A binder for the ChsH2 rubredoxin-like zinc ribbon domain-containing protein faces a site of mixed chemistry. The strands and loops of this bacterial target present nonpolar side chains alongside charged groups and exposed backbone, so the binder must cover the greasy patches while offering partners to the polar atoms it takes away from water.

Target sequence: MSAEMTGLWSVDSGTARLNGIRCSSCGLVLFPPQLYGCPACGAGPGELIPAALPAAGRLHSFAVVNLHPSHPTPYTILEVELDSGPLVRALAASNFDPRINDRVEGHEAQVDGTPQLVFERARVPLA

Starting minibinder, 82 residues: GPVSDAELEAELRRLLRRIRAEPENAGAAVGDFFLKTPLAKSHVPKLEEAKRAAALPSPPPFFDQQAENIFEYFIKKLEKKQ

In silico complex, binder last:
Amino acid sequence: MSAEMTGLWSVDSGTARLNGIRCSSCGLVLFPPQLYGCPACGAGPGELIPAALPAAGRLHSFAVVNLHPSHPTPYTILEVELDSGPLVRALAASNFDPRINDRVEGHEAQVDGTPQLVFERARVPLA
Amino acid sequence: GPVSDAELEAELRRLLRRIRAEPENAGAAVGDFFLKTPLAKSHVPKLEEAKRAAALPSPPPFFDQQAENIFEYFIKKLEKKQ
Repeated sequence: MSAEMTGLWSVDSGTARLNGIRCSSCGLVLFPPQLYGCPACGAGPGELIPAALPAAGRLHSFAVVNLHPSHPTPYTILEVELDSGPLVRALAASNFDPRINDRVEGHEAQVDGTPQLVFERARVPLA
Repeated sequence: GPVSDAELEAELRRLLRRIRAEPENAGAAVGDFFLKTPLAKSHVPKLEEAKRAAALPSPPPFFDQQAENIFEYFIKKLEKKQ
């Protein structure tokens, strides 16, 4: 099994969700998952419960990567405060001009022929 | 010789600060940590998954952050031994 993005997010009817975990002992919500135990309270792996996290939140910060030894540049890394709690780093959509505090939503996109979860400014709902 | 539990905790905290300051360089930071930190044999298998995760290509940066979450748990376990 390659170490691809299998299992990190799911798409259902075009809606993306992050496959995180929640600690049943202390309530921590964590993404990306790891199964060793809770980093906040030290609870064992049996307390880690799968949690589907909406791919939506507030843009906390961002960085443009202009040089990378193995990947095309430039690209933008976002830090997103998910509505569910965790601060996650994610790839920006190619046309996104990020501003701190933007509402952002994630969706699956093809990047160089590979599916990726990317975030961009949330669309204003039609009234 | 191998670093103590207290020294390992301190080095892991330093590593996390470095990764968070420059997330685009997380793989290099993890590599440098493993190169320069003599680990007790009992710790090597526990940290190898984090090393492997951090060596995966970026983007997306999820794998670097997965390694961080493993390191955070390990720091928590080292703290509780105090």

All structures and effects on binding described here are computed by a model, and none is measured. Each variant is made from and compared with the baseline, the best design up to that point. Edits always refer to the binder.

## S58V/E72D

The S58V/E72D variant is predicted to bind about as well as the starting design, which remains the baseline. Loop residue 58 loses its backbone hydrogen bond to target H71, while residue 72, in helix 4, only grazes target P39 with either acid. The lost bond appears dispensable here.

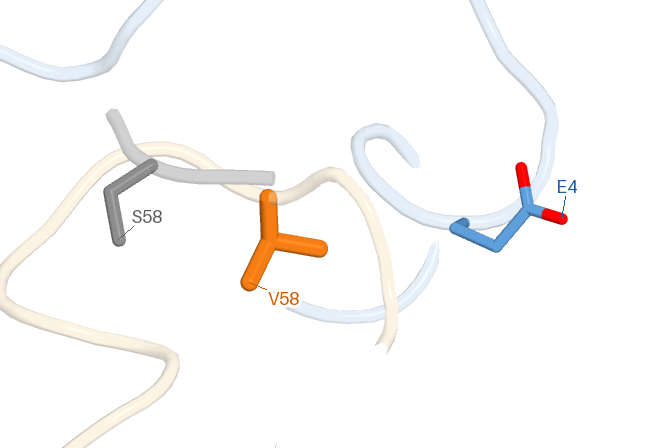
S58V near target E4, with the old binder laid onto the new pose (old side chain gray, new one orange, target residues blue). Dashes in these pictures mark polar contacts in a single prediction; a bond that most other predictions lack is treated as absent in the text.

## K76E

Reversing a charge in helix 4 with K76E gives a variant predicted to bind worse. The lysine lies along target P39, A40, C41 and G42 and hydrogen-bonds to the A40 backbone, whereas glutamate just brushes P39. This loop plausibly prefers a long, positive donor to an acid that cannot bond to its carbonyls.

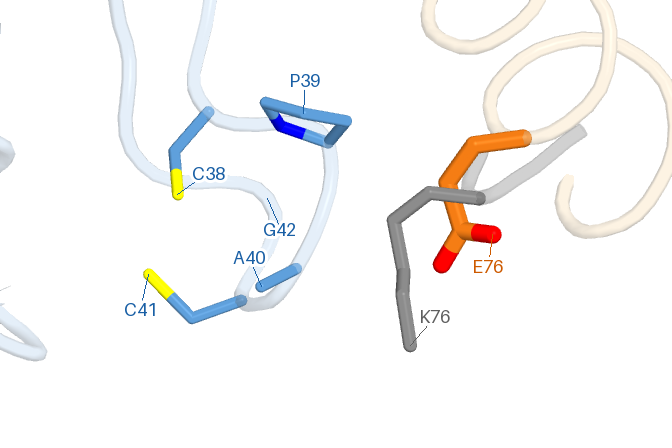
K76E beside target residues C38 to G42.

## K46G

Predicted binding is essentially unchanged by K46G. In helix 3, a marginal contact between the lysine and target Y36 gives way to a backbone hydrogen bond with the same residue, suggesting that the lysine side chain adds little.

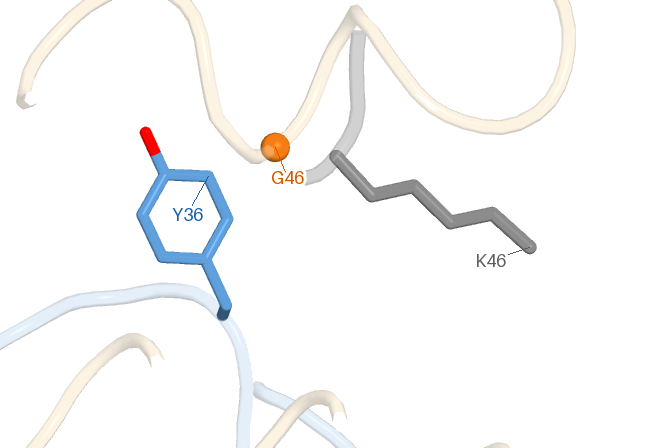
K46G beside target Y36.

## E72L

With E72L, the design is predicted to bind much as before. Leucine, like glutamate and aspartate, hardly reaches target P39, so neither charge nor hydrophobicity seems important at this peripheral position.

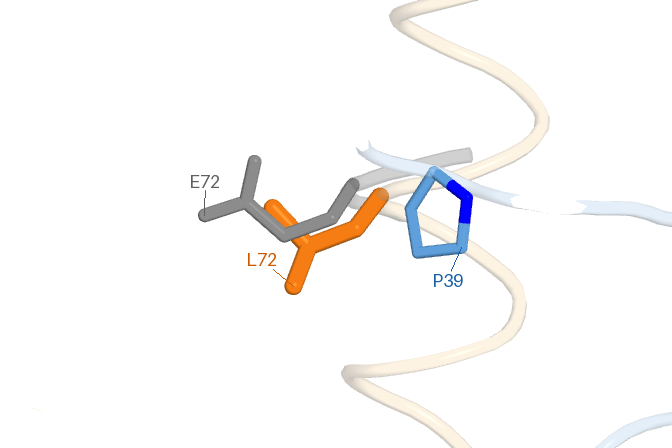
E72L beside target P39.

## L56I/P59I

The loop edits L56I/P59I leave predicted binding about level. Residue 56 makes no lasting target contact in either form. I59 keeps the proline's packing against target H71, Y75 and L91 and adds a backbone hydrogen bond to Q116, but binder S58 loses its bond to target H71, and the two changes may offset each other.

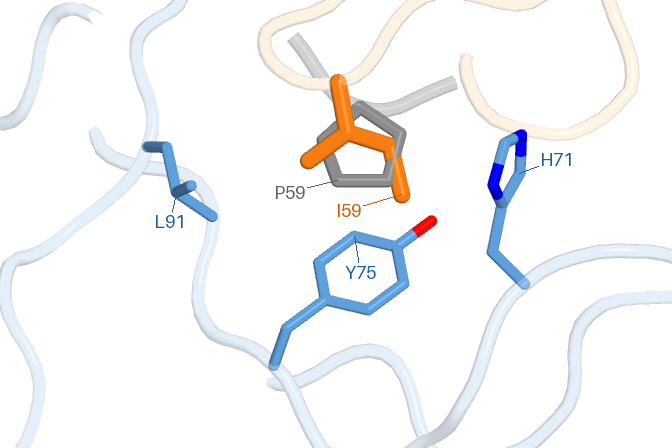
P59I among target H71, Y75 and L91.

## N69Q

The N69Q variant is predicted to bind better and becomes the baseline. In helix 4, the asparagine rests on target L30 and hydrogen-bonds to the P32 backbone. Glutamine retains both contacts, adds hydrogen bonds to the target's F31 backbone and to Q34, and packs against Q34 and P39. Its extra methylene probably carries the amide far enough into this loop to work as both donor and acceptor. Elsewhere, binder D64 gains a salt bridge with target R89, although a few contacts made by the binder's loops lapse.

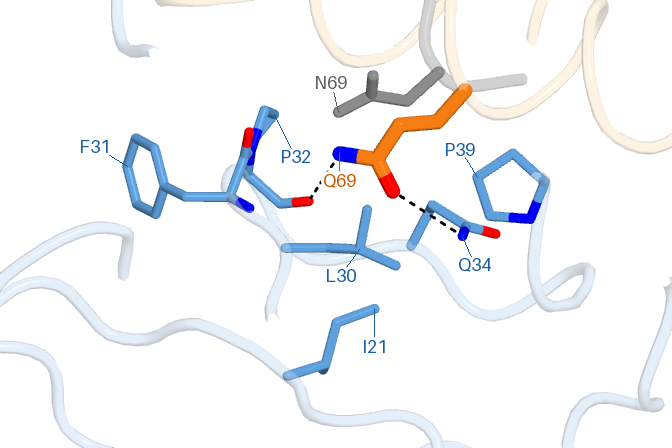
N69Q among target L30, F31, P32, Q34 and P39.

## A54I

Adding A54I to the new baseline yields a design predicted to bind worse. This helix 3 position has no consistent contact with the target before or after. Binder P61 moves from target L8 to R89 and A90, and the salt bridge of binder D64 disappears, so any cause is probably indirect.

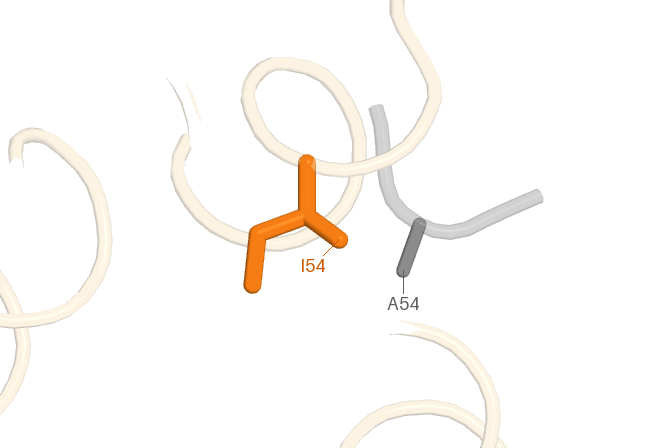
A54I, with the old binder superimposed on the new pose.

## P57V

The P57V variant is predicted to bind worse. Neither loop residue steadily engages the target, yet binder P61, F62 and D64 lose contacts with target L8, P32 and R89, respectively, while others form elsewhere. Proline's rigidity may help to shape the approach to helix 4.

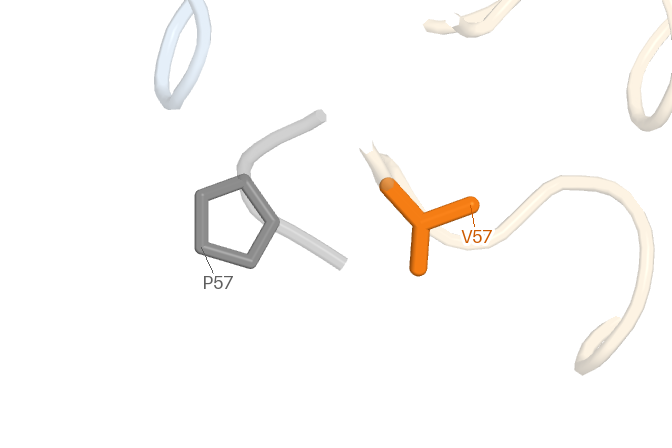
P57V, with the old binder superimposed on the new pose.

## F62M

With F62M, near the start of helix 4, the design is predicted to bind far worse. Phenylalanine sits among target L8, W9, F31, P32 and V88. The flexible methionine gives up P32 but reaches L18 and L117, and binder D64 loses its salt bridge. Since the nonpolar pocket stays occupied, the contacts do not readily explain so large a decline.

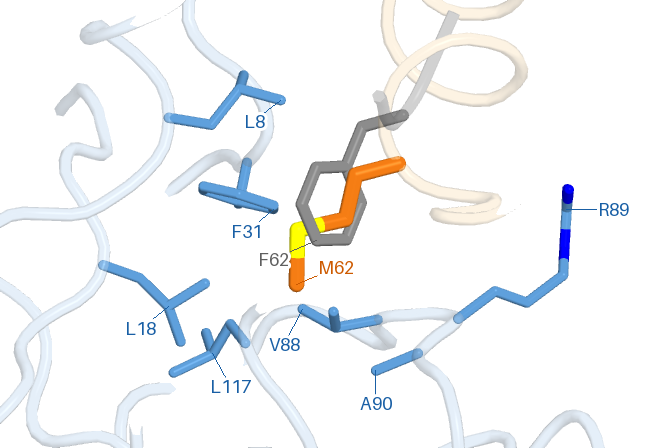
F62M among target L8, L18, F31, V88 and L117.

## E49Y/F74D

The pair E49Y/F74D is predicted to bind far worse. In the baseline, E49 of helix 3 hydrogen-bonds to target Y36 and F74 of helix 4 packs against it. The variant cannot be placed reliably, so its contacts are unknown. Disturbing the surroundings of Y36 is a plausible cause, but the effects of the two edits cannot be separated.

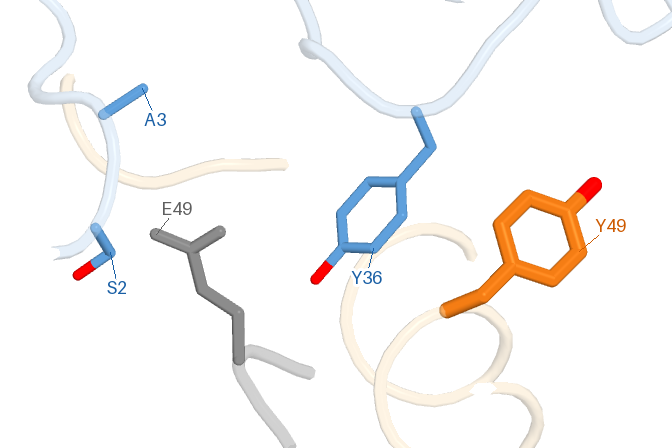
E49Y near target S2, A3 and Y36, with the variant laid onto the earlier pose.

## K46L/D64L

Introducing two leucines, K46L/D64L, makes predicted binding much worse. The model settles on no trustworthy arrangement of the complex. K46 only skims target Y36 in the baseline, whereas D64 pairs with target R89, which leucine cannot do. That loss may contribute, though neither leucine is tested alone.

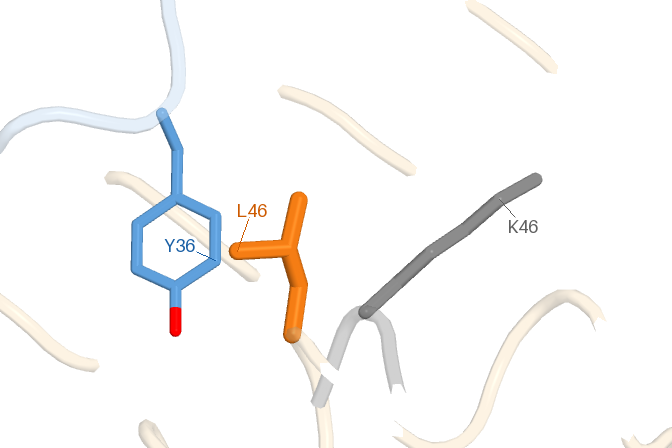
K46L near target Y36, with the variant laid onto the earlier pose.

## K77P

The K77P variant is predicted to bind far worse. Lysine makes only glancing contact with target G42, and proline has no steady partner. However, the binder shifts and its Q69 loses the hydrogen bond to target Q34. Proline lacks the backbone NH that a helix relies on and probably distorts helix 4.

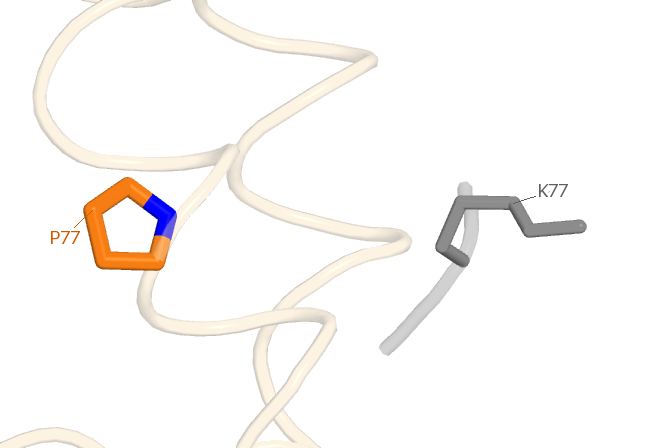
K77P, with the old binder superimposed on the new pose.

## P23Y/Q65L

Together, P23Y/Q65L give a design predicted to bind far worse. In the baseline, loop residue P23 leans on target R89, while Q65 of helix 4 packs against target P32, V88 and R89 and hydrogen-bonds to the L87 and R89 backbone. Leucine cannot satisfy these polar strand atoms. This is a plausible explanation, but the variant's placement is uncertain and the bulky tyrosine may also interfere.

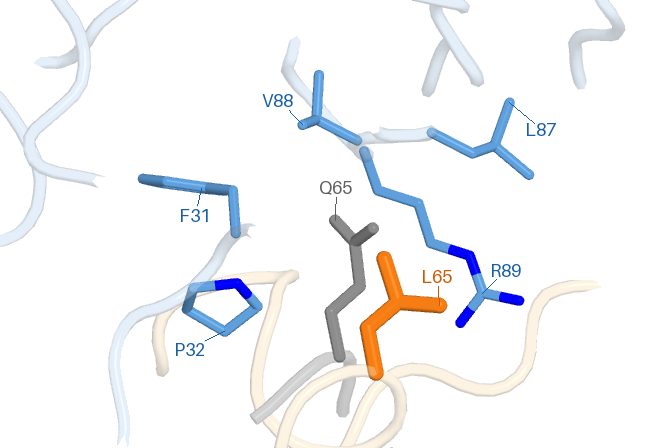
Q65L among target F31, P32, L87, V88 and R89.

## F62M/K80L

The F62M/K80L variant is predicted to bind far better, and both edits join N69Q in the baseline. M62 keeps the phenylalanine's contacts with target L8, W9 and F31, exchanging P32 and V88 for L117. At the other end of helix 4, L80 forfeits the lysine's hydrogen bond to the target C41 backbone and merely brushes C41 and G42. The binder's loop meanwhile gains contacts, L56 with target H68 and P69, and P57 through a backbone hydrogen bond to target Y75. The salt bridge of binder D64 is lost, so it appears not to be essential.

F62M alone is strongly unfavorable on the same baseline, so K80L makes the difference when methionine is present. Whether K80L would help by itself is unknown. Its sparse contacts do not account for the gain, which may reflect how the binder seats as a whole.

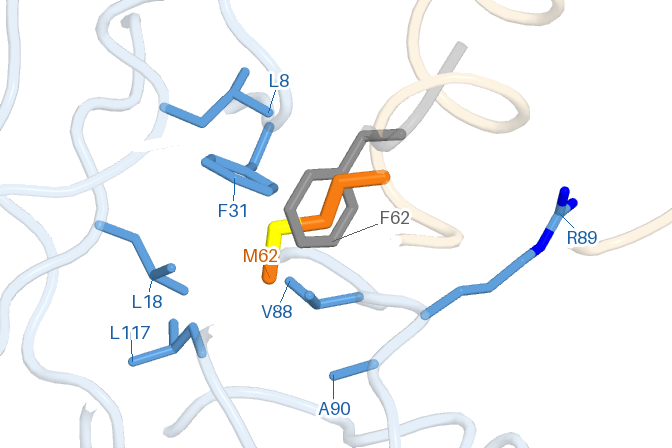
F62M with target L8, F31, V88, R89 and L117.

## S58Q/L80V

Against this baseline, S58Q/L80V is predicted to bind far worse. Q58 preserves the serine's packing against target H68 and H71 and adds a hydrogen bond to H71, while V80 loses the leucine's faint contacts. Binder Q69 lets go of target Q34 and of its bond to the P32 backbone. Valine, a poorer helix former, might unsettle helix 4, but either edit could be responsible.

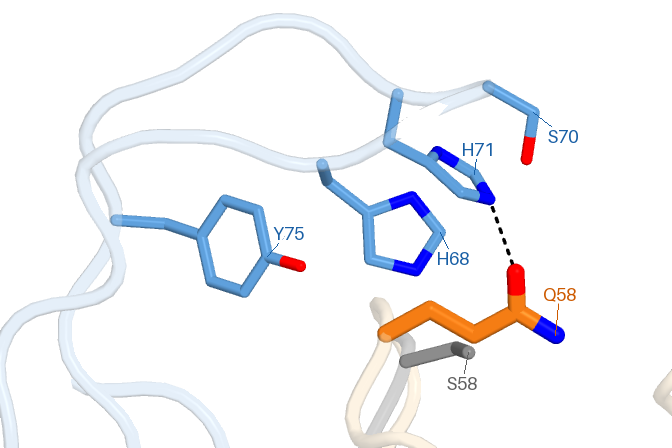
S58Q among target H68, S70, H71 and Y75.

## L56A/P60D

Predicted binding is much worse with L56A/P60D. Alanine no longer reaches target H68 and P69, and aspartate scarcely meets target Q116, on which the proline rests. The binder moves, losing the bond from its P57 to target Y75 and the contact of its M62 with target W9. Reduced nonpolar surface and a looser loop may both contribute.

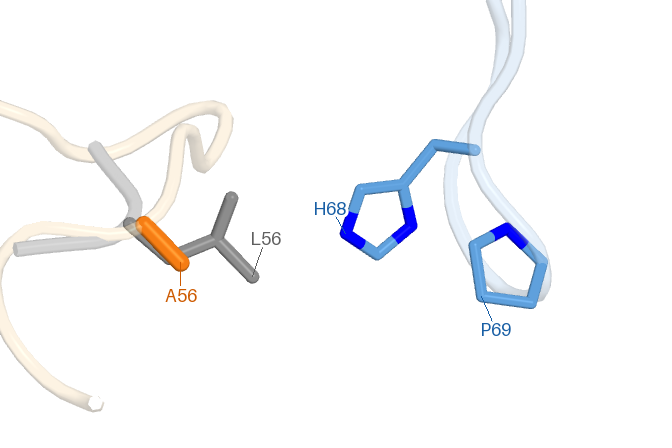
L56A beside target H68 and P69.

## F63W/Q65Y

The helix 4 variant F63W/Q65Y is predicted to bind far worse. Residue 63 touches target L8 with either ring. Y65 hydrogen-bonds to target E79 and R89 but lacks the glutamine's bonds to the L87 and R89 backbone, and binder L56 and P57 lose their contacts. As with leucine at 65, the result suggests that the amide is hard to replace, although a second edit confounds both tests.

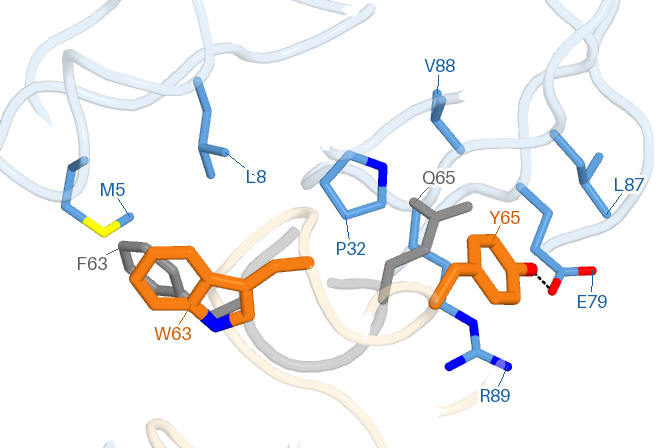
Q65Y and F63W among target L8, P32, E79, L87 and R89.

## What the target asks of a binder

The best design carries F62M/N69Q/K80L and is predicted to bind far better than the start, with a confidently modelled interface.

Final sequence: GPVSDAELEAELRRLLRRIRAEPENAGAAVGDFFLKTPLAKSHVPKLEEAKRAAALPSPPPMFDQQAEQIFEYFIKKLELKQ

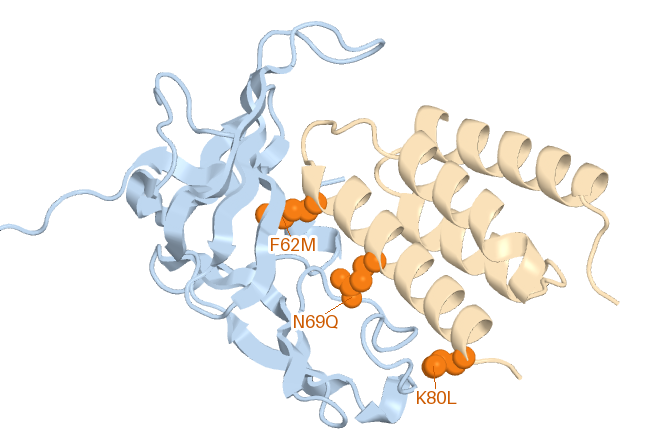
The final complex, with the target pale blue, the binder pale orange and the side chains changed by F62M/N69Q/K80L as orange spheres.

The predictions favor a helix that presents polar side chains to the target's backbone. Binder Q65 bonds to target L87 and R89, Q66 to P33, Q69 to F31 and P32, and K76 to A40. Single edits support glutamine over asparagine at 69 and lysine over glutamate at 76. Around these bonds, binder E68 pairs with target R89, and binder I70, Y73 and F74 cover target Y36. A nonpolar residue at 62 fills the pocket of target L8, W9 and F31, with methionine favored only alongside leucine at 80. The binder's proline-rich loop, residues 56 to 60, extends the interface across target H68, H71, Y75 and Q116.

Binder position 72 appears tolerant. The predictions argue against an acid at 76, proline at 77, isoleucine at 54 and valine at 57. Less directly, since the evidence comes from paired edits, they also discourage removing the amide at 65, disturbing the residues around target Y36, or making the binder's loop less hydrophobic and less rigid.